# Nanobody mutations against a Secretin/TonB short N-terminal domain

The surface in question was a patch of loops with a little helix alongside, offering a mix of aromatic, aliphatic and charged side chains. It belongs to the Secretin/TonB short N-terminal domain-containing protein of Pseudoalteromonas sp. BSi20652.

Target sequence: MYFFIGVSCLTTLPIAAKNINTFIYIPAGSLSDSLREVANAYAVSFSSNPSLINDKTTSILVGDHTLAQALDFLLRGSELTYEIQDNGFVIFQKK

Starting nanobody (VHH, 113 residues): QVQLQESGGGLVQAGGSLRLSCAASGNISDVKTIGWYRQAPGKEREFVAAIAVSGRARYADSVKGRFTISRDNAKNTVYLQMNSLKPEDTAVYYCASTSRDYWGQGTQVTVSS

Co-folded model of the target and the binder:
């Protein structure tokens, strides 16, 4: 028989990964590959129009980042931005 | 603003060792991960090693097992211990913040054969 203290402990565990600093290491390369590796590192999915991210490259991403910080870095200097959702993120063009 | 200053470079024979230091000053709350990069003549700047505030570290494959990065958070200083140096390690070594908005001026490392 299980006692749940507040039950909320069990319901909050799967979501915390996107808000935690994760020490990530993603080599320089294509933006699409780097975004996929970011999604994998934070255990989330992402969506984008492929035409927005194809043929773009990124520099190496290394160090402690939250998901938002990693995306800020990868999209720096591009015309792209993101929106973080419960189980992932969406890439779209800046207004 | 953050300022980074490298020291410890020099001339050393192959098989030898050097220890580089990167001292950070200014608004250091903006600096979490510090990394080392190097640029050999005629080549692009390449990643060498990086260390998080937690002490977790990553290395380029070419230096694993020979270089060790460490940090002293009380002194805001990151160290690169370079052992078993090879002529191909000859380069200007730079330290940089995670965002690479802040770079040191570089320190020359020359490894003679």
């Amino acid at each position: 028989m299980y006692f749940f203290i507040g039950v909320s402990c069990l319901t909050t565990l799967p979501i915390a990964a996107k808000n935690i600093n994760t020490f990530i290491y993603i080599p320089a390369g294509s933006l699409s590959d780097s975004l996929r590796e970011v999604a994998n590192a934070y255990a989330v999915s992402f969506s984008s129009n492929p035409s927005l991210i194809n043929d773009k490259t990124t520099s190496i991403l290394v160090g402690d980042h939250t998901l938002a910080q990693a995306l800020d870095f990868l999209l720096r200097g591009s015309e792209l931005t993101y929106e973080i959702q419960d189980n992932g993120f969406v890439i779209f063009q800046k207004k | 603003q953050v300022q980074l200053q490298e020291s410890g470079g020099g001339l050393v024979q192959a098989g030898g060792s050097l220890r580089l230091s990167c001292a950070a000053s200014g608004n250091i709350s903006d600096v979490k991960t510090i990394g080392w990069y190097r640029q050999a003549p005629g080549k692009e700047r390449e990643f060498v090693a990086a260390i998080a505030v937690s002490g977790r570290a990553r290395y380029a494959d070419s230096v694993k097992g020979r270089f060790t990065i460490s940090r002293d958070n009380a002194k805001n200083t990151v160290y690169l211990q370079m052992n078993s140096l090879k002529p191909e390690d000859t380069a200007v070594y730079y330290c940089a913040s995670t965002s690479r908005d802040y770079w040191g001026q570089g320190t020359q490392v020359t490894v003679s054969s």

All structures and binding effects here were computed, not measured. Numbering runs sequentially along each chain rather than following an antibody scheme. Every mutation was in the binder, and each mutant was built on and compared with the running best, initially the starting nanobody.

## Arginine 58 to isoleucine, arginine 100 to tyrosine

When it came to Ile58 in CDR2 with Tyr100 in CDR3, predicted binding got worse. Neither the starting nanobody nor this less positively charged mutant could be placed reliably on the target, so no contacts explained the drop.

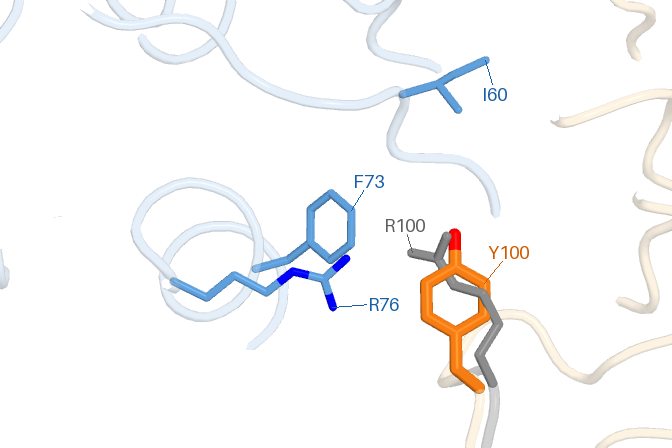
Overlay of binder arginine 100 to tyrosine near target Ile60, Phe73 and Arg76, with the old side chain gray, the new orange and target residues blue. In every panel, a dashed line is a polar contact in that particular model; the discussion ignores those that don't recur across predictions.

## Lysine 32 to leucine, threonine 33 to leucine, arginine 58 to isoleucine

With two leucines in CDR1 and an isoleucine in CDR2, the modelled interface became weaker. Trading three polar side chains for greasy ones left the binding position uncertain, and the mutant was dropped.

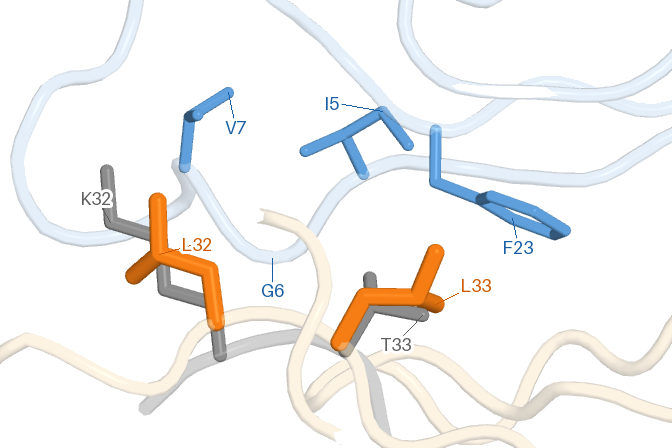
Overlay of both leucine mutations, with target Ile5, Gly6, Val7 and Phe23.

## Alanine 52 to histidine, arginine 56 to phenylalanine, threonine 98 to arginine

The mutant with His52 and Phe56 in CDR2 and Arg98 in CDR3 was predicted to lose affinity. Without a dependable structure, the loss could not be traced to either new ring or to the relocated charge.

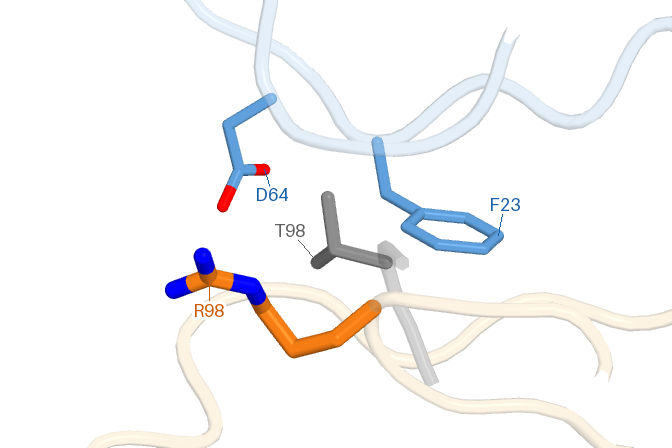
Overlay of threonine 98 to arginine, with target Phe23 and Asp64.

## Alanine 52 to leucine, serine 54 to asparagine, arginine 58 to glutamine

As for these three CDR2 mutations, computed binding got worse. They enlarged two small side chains and removed a charge, but the nanobody still found no clear seat on the target.

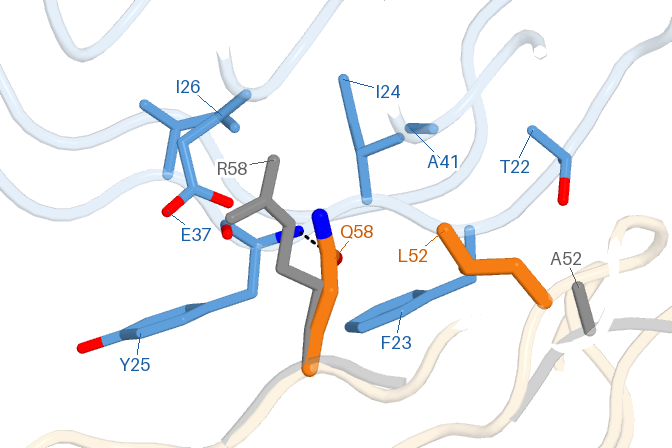
Overlay of the mutations to Leu52 and Gln58, with target residues including Phe23 and Tyr25.

## Threonine 33 to alanine

Under threonine 33 to alanine, which stripped a hydroxyl and a methyl from CDR1, the predicted interface became weaker. Both models were too uncertain to say why, and the starting nanobody remained the running best.

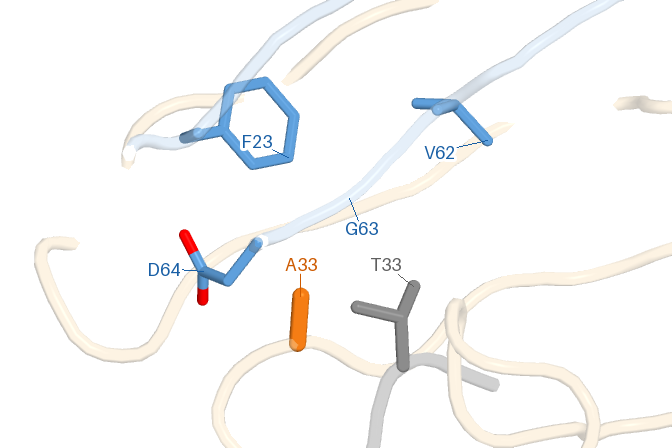
Threonine 33 to alanine, with target Phe23, Val62, Gly63 and Asp64.

## Lysine 32 to arginine, threonine 98 to aspartate

The mutant with Arg32 in CDR1 and Asp98 in CDR3 was predicted to gain affinity, and the complex now had a credible structure. Binder Arg32 lay against target Asn21 and Asp64, forming a salt bridge with the latter, while binder Asp98 only grazed the target loop from Val62 to His65.

Arginine's flat guanidinium group pairs well with a carboxylate and may have anchored CDR1, although this mutant could not separate the two mutations. Both were carried forward.

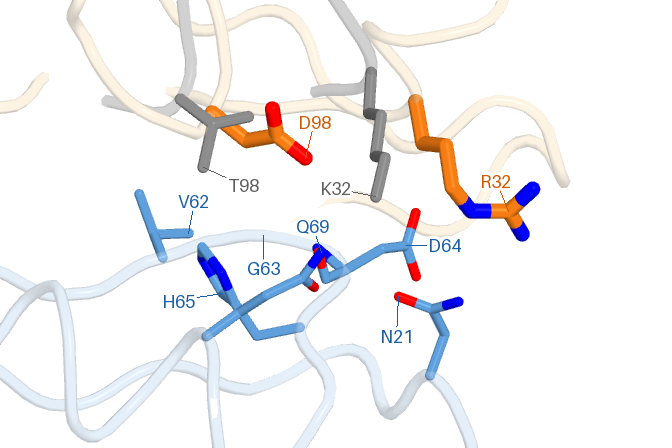
The mutations to Arg32 and Asp98, with target Asn21, Val62 through His65, and Gln69.

## Alanine 57 to threonine

When it came to alanine 57 to threonine in CDR2, predicted binding stayed about where it was. Alanine had made no consistent contact, and threonine just brushed target Phe23. Elsewhere, binder Thr33 lost a hydrogen bond to target Asp64. The mutation was not kept.

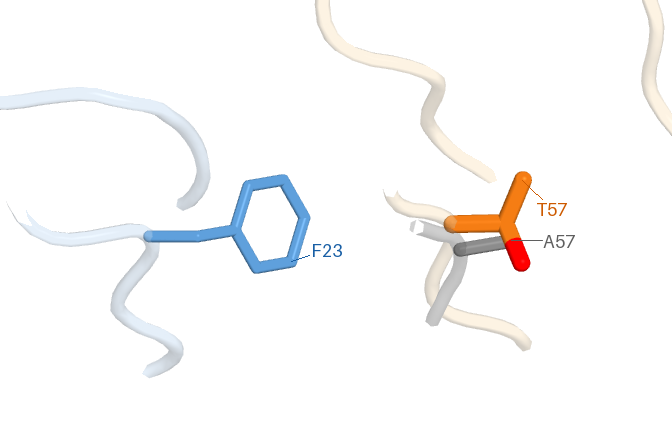
Alanine 57 to threonine, with target Phe23.

## Aspartate 98 to valine, aspartate 101 to tyrosine

Under these two CDR3 mutations, the modelled interface became far weaker, and the binder's placement turned uncertain. Binder Asp98 had touched the target only lightly, whereas Asp101 had formed a salt bridge with target Arg76. Tyrosine cannot replace that charge pair, which plausibly hurt, though the valine may have contributed too.

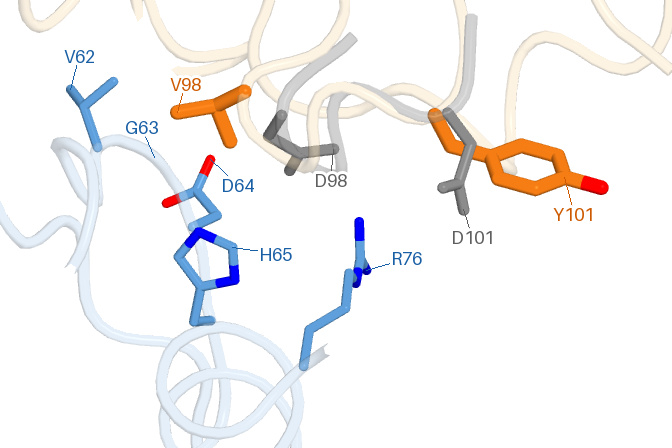
The mutations to Val98 and Tyr101 on the earlier pose, with target Val62 through His65, and Arg76.

## Arginine 58 to valine, arginine 100 to glutamine

The mutant with Val58 in CDR2 and Gln100 in CDR3 gained predicted affinity and became the running best. Valine rested against target Phe23 and Tyr25, as arginine had. Glutamine kept the hydrogen bond to the backbone of target Ile60 and the contact with Phe73, but gave up arginine's hydrogen bond to target Ser59 and its packing against Ile60.

New contacts therefore did not explain the gain. Perhaps shorter, uncharged side chains were cheaper to immobilize and bury against these hydrophobic spots.

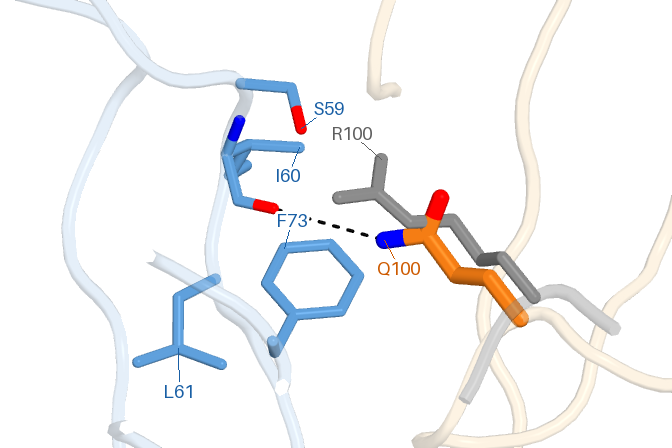
Arginine 100 to glutamine, with target Ser59, Ile60, Leu61 and Phe73.

## Threonine 33 to histidine

For threonine 33 to histidine in CDR1, computed binding got much worse. Threonine had nestled against target Phe23 and Gly63 and hydrogen bonded to both the backbone and side chain of Asp64. The mutant gave no trustworthy complex, possibly because an imidazole ring was too large for that space.

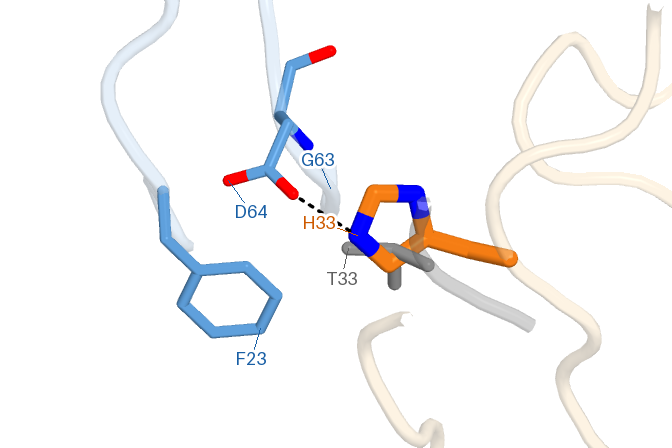
Threonine 33 to histidine, with target Phe23, Gly63 and Asp64.

## Threonine 33 to isoleucine, valine 58 to isoleucine

With isoleucine at both positions, the predicted interface became far weaker and lost its defined geometry. Binder Ile33 lacked the hydroxyl that threonine had offered target Asp64, while binder Ile58 added bulk where valine had met target Phe23 and Tyr25. Either could have spoiled the fit.

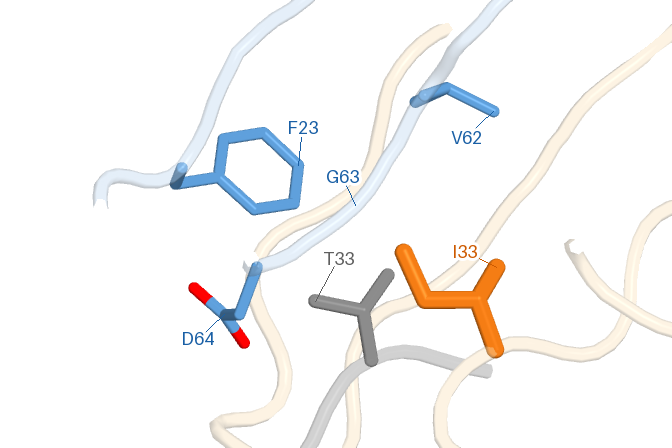
Threonine 33 to isoleucine, with target Phe23, Val62, Gly63 and Asp64.

## Threonine 33 to alanine, revisited

The threonine 33 to alanine mutant was predicted to gain affinity this time, and it was kept. Alanine gave up threonine's contacts, including the hydrogen bonds to target Asp64, and settled against target Val62. Binder Arg32 exchanged its packing against target Asp64 for a hydrogen bond to that residue's backbone, another to Gln69 and contact with His65. Binder Phe47 and Asp98 lost contact with target Val62 and Gly63, respectively.

A smaller side chain may have let CDR1 reseat. The same mutation had hurt the starting nanobody, so its benefit apparently depended on mutations acquired since, perhaps Arg32.

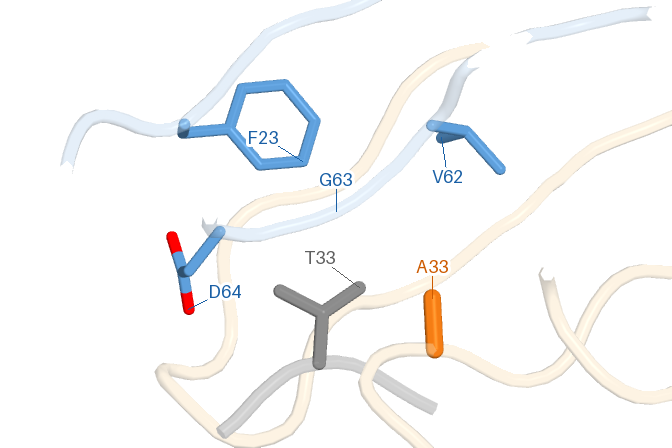
Threonine 33 to alanine, with target Phe23 and Val62 through Asp64.

## Valine 58 to tryptophan, serine 99 to proline

When it came to Trp58 in CDR2 with Pro99 in CDR3, predicted binding got much worse, leaving no reliable complex. Tryptophan may have crowded target Phe23 and Tyr25, where valine had fitted. Proline restricts the backbone, and could have disrupted the hydrogen bond from binder Ser99's main chain to target Arg76.

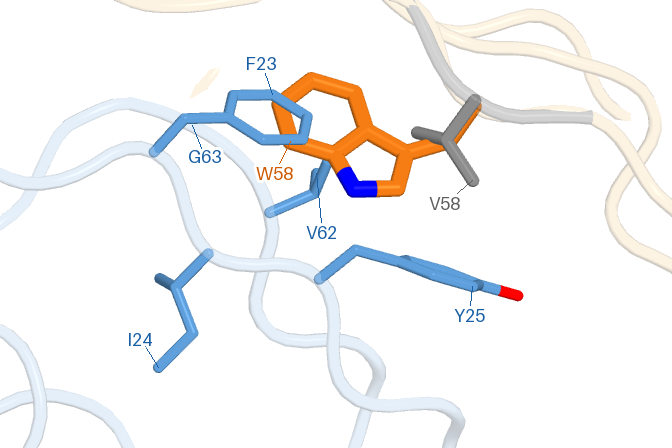
Valine 58 to tryptophan on the earlier pose, with target residues including Phe23, Tyr25 and Val62.

## Arginine 32 to isoleucine, alanine 33 to histidine, arginine 56 to tyrosine

Under these CDR1 and CDR2 mutations, the modelled interface became far weaker. Binder Ile32 held none of arginine's contacts with target Asp64, His65 and Gln69. Histidine leaned on target Asp64 instead of Val62, and tyrosine met target Phe23 as arginine had.

Binder Phe47 and Val53 gained contacts, but binder Ala50 left target Val62 and binder Ser54 lost its hydrogen bond to target Asp64. The gains probably could not make up for the lost polar network.

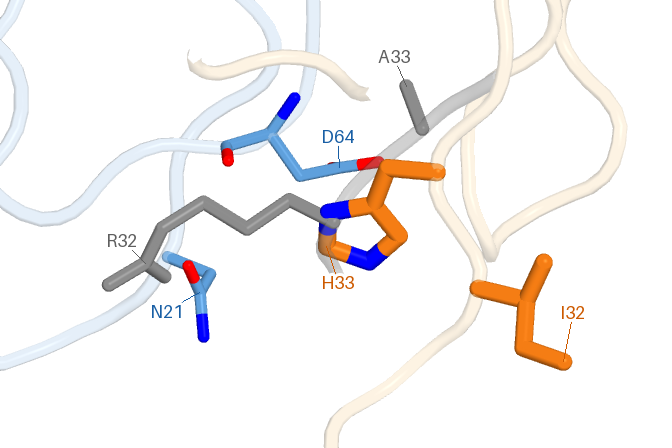
Overlay of the mutations to Ile32 and His33, with target Asn21 and Asp64.

## Arginine 56 to valine, valine 58 to asparagine

This CDR2 double mutant was predicted to lose a great deal of affinity and could not be positioned with confidence. Both old side chains had covered target Phe23, with binder Val58 also reaching target Tyr25. Valine may have been too short at position 56, or asparagine too polar at 58.

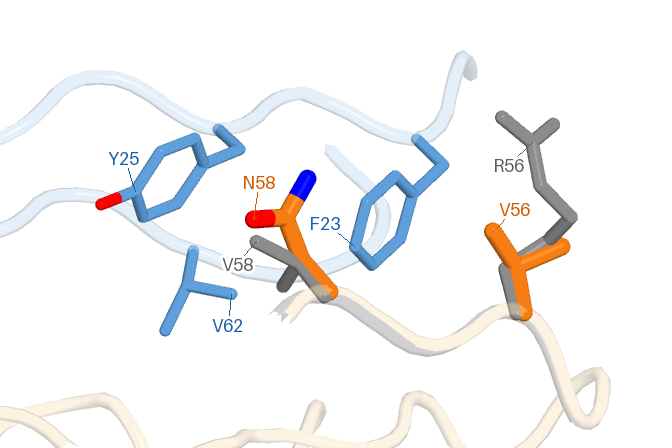
The mutations to Val56 and Asn58, with target Phe23, Tyr25 and Val62.

## Alanine 52 to glycine, arginine 56 to lysine, alanine 57 to threonine

As for this CDR2 trio, computed binding got better, and all three were carried forward. Glycine only skimmed target Phe23 and Asp64, where alanine had pressed against Phe23. Lysine preserved arginine's contact with that ring, and threonine added a faint one.

Binder Val53 and Ser54 each gained a main-chain hydrogen bond to target Asp64. Binder Arg32 traded its bond to that aspartate's backbone for packing, and binder Ala50 lost target Val62. Glycine's flexibility might have let the loop close around the aspartate, but it was never tested alone.

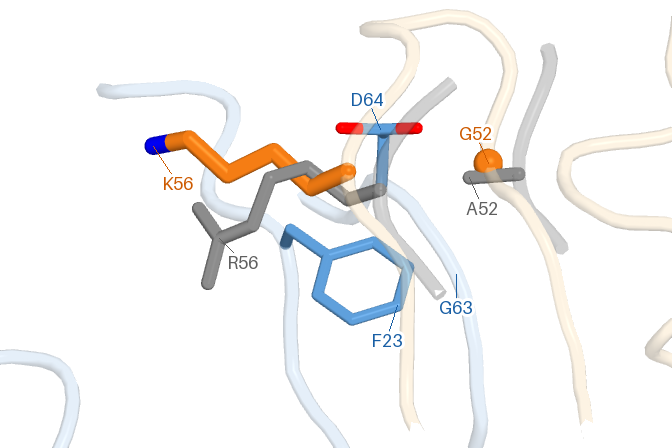
The mutations to Gly52 and Lys56, with target Phe23, Gly63 and Asp64.

## Aspartate 98 to threonine

Under aspartate 98 to threonine, a reversion in CDR3, the predicted interface became far weaker. Aspartate had sat against target Val62, whereas threonine met Gly63 and His65. Binder Gln100 picked up contact with target Phe73, but binder Arg32 lost its packing against target Asp64 and His65 and its hydrogen bond to Gln69. This suggested that the aspartate worked indirectly, perhaps by positioning the arginine through its negative charge.

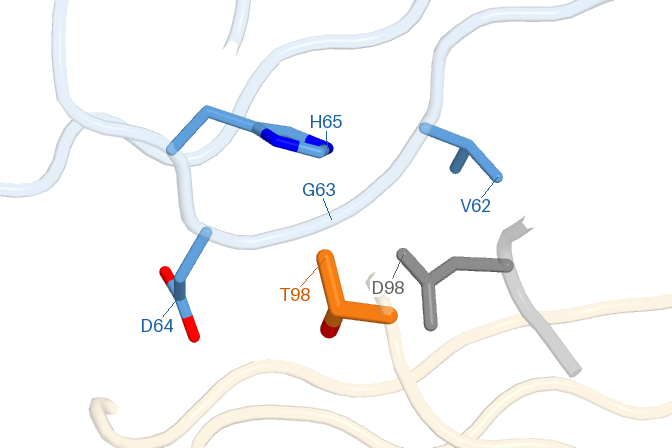
Aspartate 98 to threonine, with target Val62 through His65.

## Serine 54 to methionine, aspartate 98 to leucine

The mutant with Met54 in CDR2 and Leu98 in CDR3 lost much of its predicted affinity, and its placement was unresolved. Methionine removed the hydroxyl that had bonded to target Asp64, and leucine removed the carboxylate beside target Val62. Both losses were plausible causes.

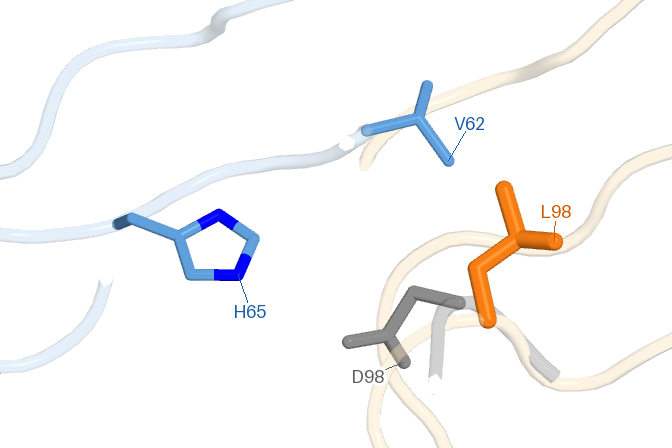
Aspartate 98 to leucine on the earlier pose, with target Val62 and His65.

## Isoleucine 51 to arginine

When it came to isoleucine 51 to arginine in CDR2, predicted binding stayed roughly where it was. Either residue made only glancing contact with target Phe23, probably explaining why such different chemistry mattered so little. The running best stood.

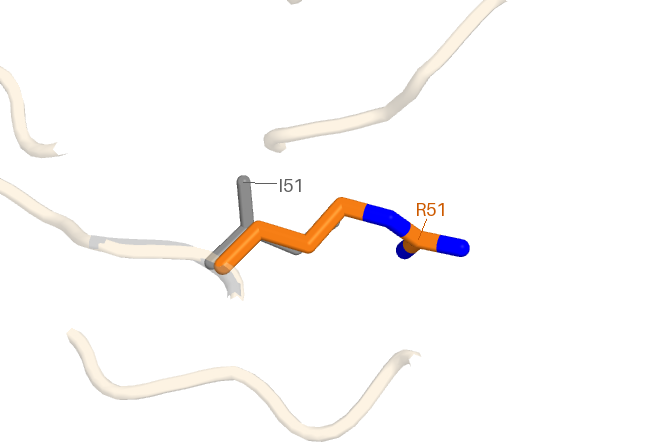
Isoleucine 51 to arginine, with no target residue near enough to draw.

## The resulting design

The overall best carried Arg32, Ala33, Gly52, Lys56, Thr57, Val58, Asp98 and Gln100. It was predicted to bind far better than the starting nanobody, with a confidently modelled interface.

Final sequence: QVQLQESGGGLVQAGGSLRLSCAASGNISDVRAIGWYRQAPGKEREFVAAIGVSGKTVYADSVKGRFTISRDNAKNTVYLQMNSLKPEDTAVYYCASDSQDYWGQGTQVTVSS

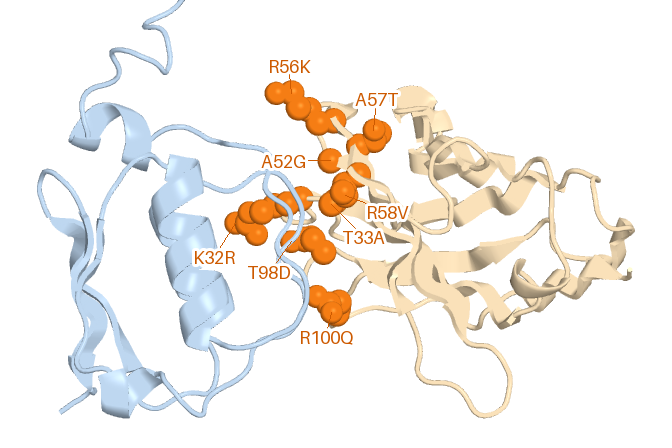
The final complex, with the target pale blue, the binder pale orange and mutated side chains as orange spheres.

## What the predictions favored

Around target Asp64, the predictions favored a close polar fit, with main-chain hydrogen bonds from binder Val53 and Ser54 and another from the serine's hydroxyl. Binder Arg32 spanned target Asp64, His65 and Gln69, and did best with a small alanine at position 33 and an acidic Asp98.

The hydrophobic patches took compact Val58 from the binder against target Phe23 and Tyr25, and the long chain of binder Lys56 against Phe23. Binder framework aromatics Tyr37 and Phe47 covered target Ile60. In CDR3, neutral Gln100 bonded to the backbone of target Ile60, while the Ser99 main chain and acidic Asp101 held target Arg76.

The clearest things to avoid, each tested alone, were histidine at binder position 33 and threonine in place of Asp98. Combined mutations also argued, less directly, against hydrophobic replacements at 32, 54, 98 and 101, large aliphatics at 33, tryptophan or asparagine at 58, and proline at 99.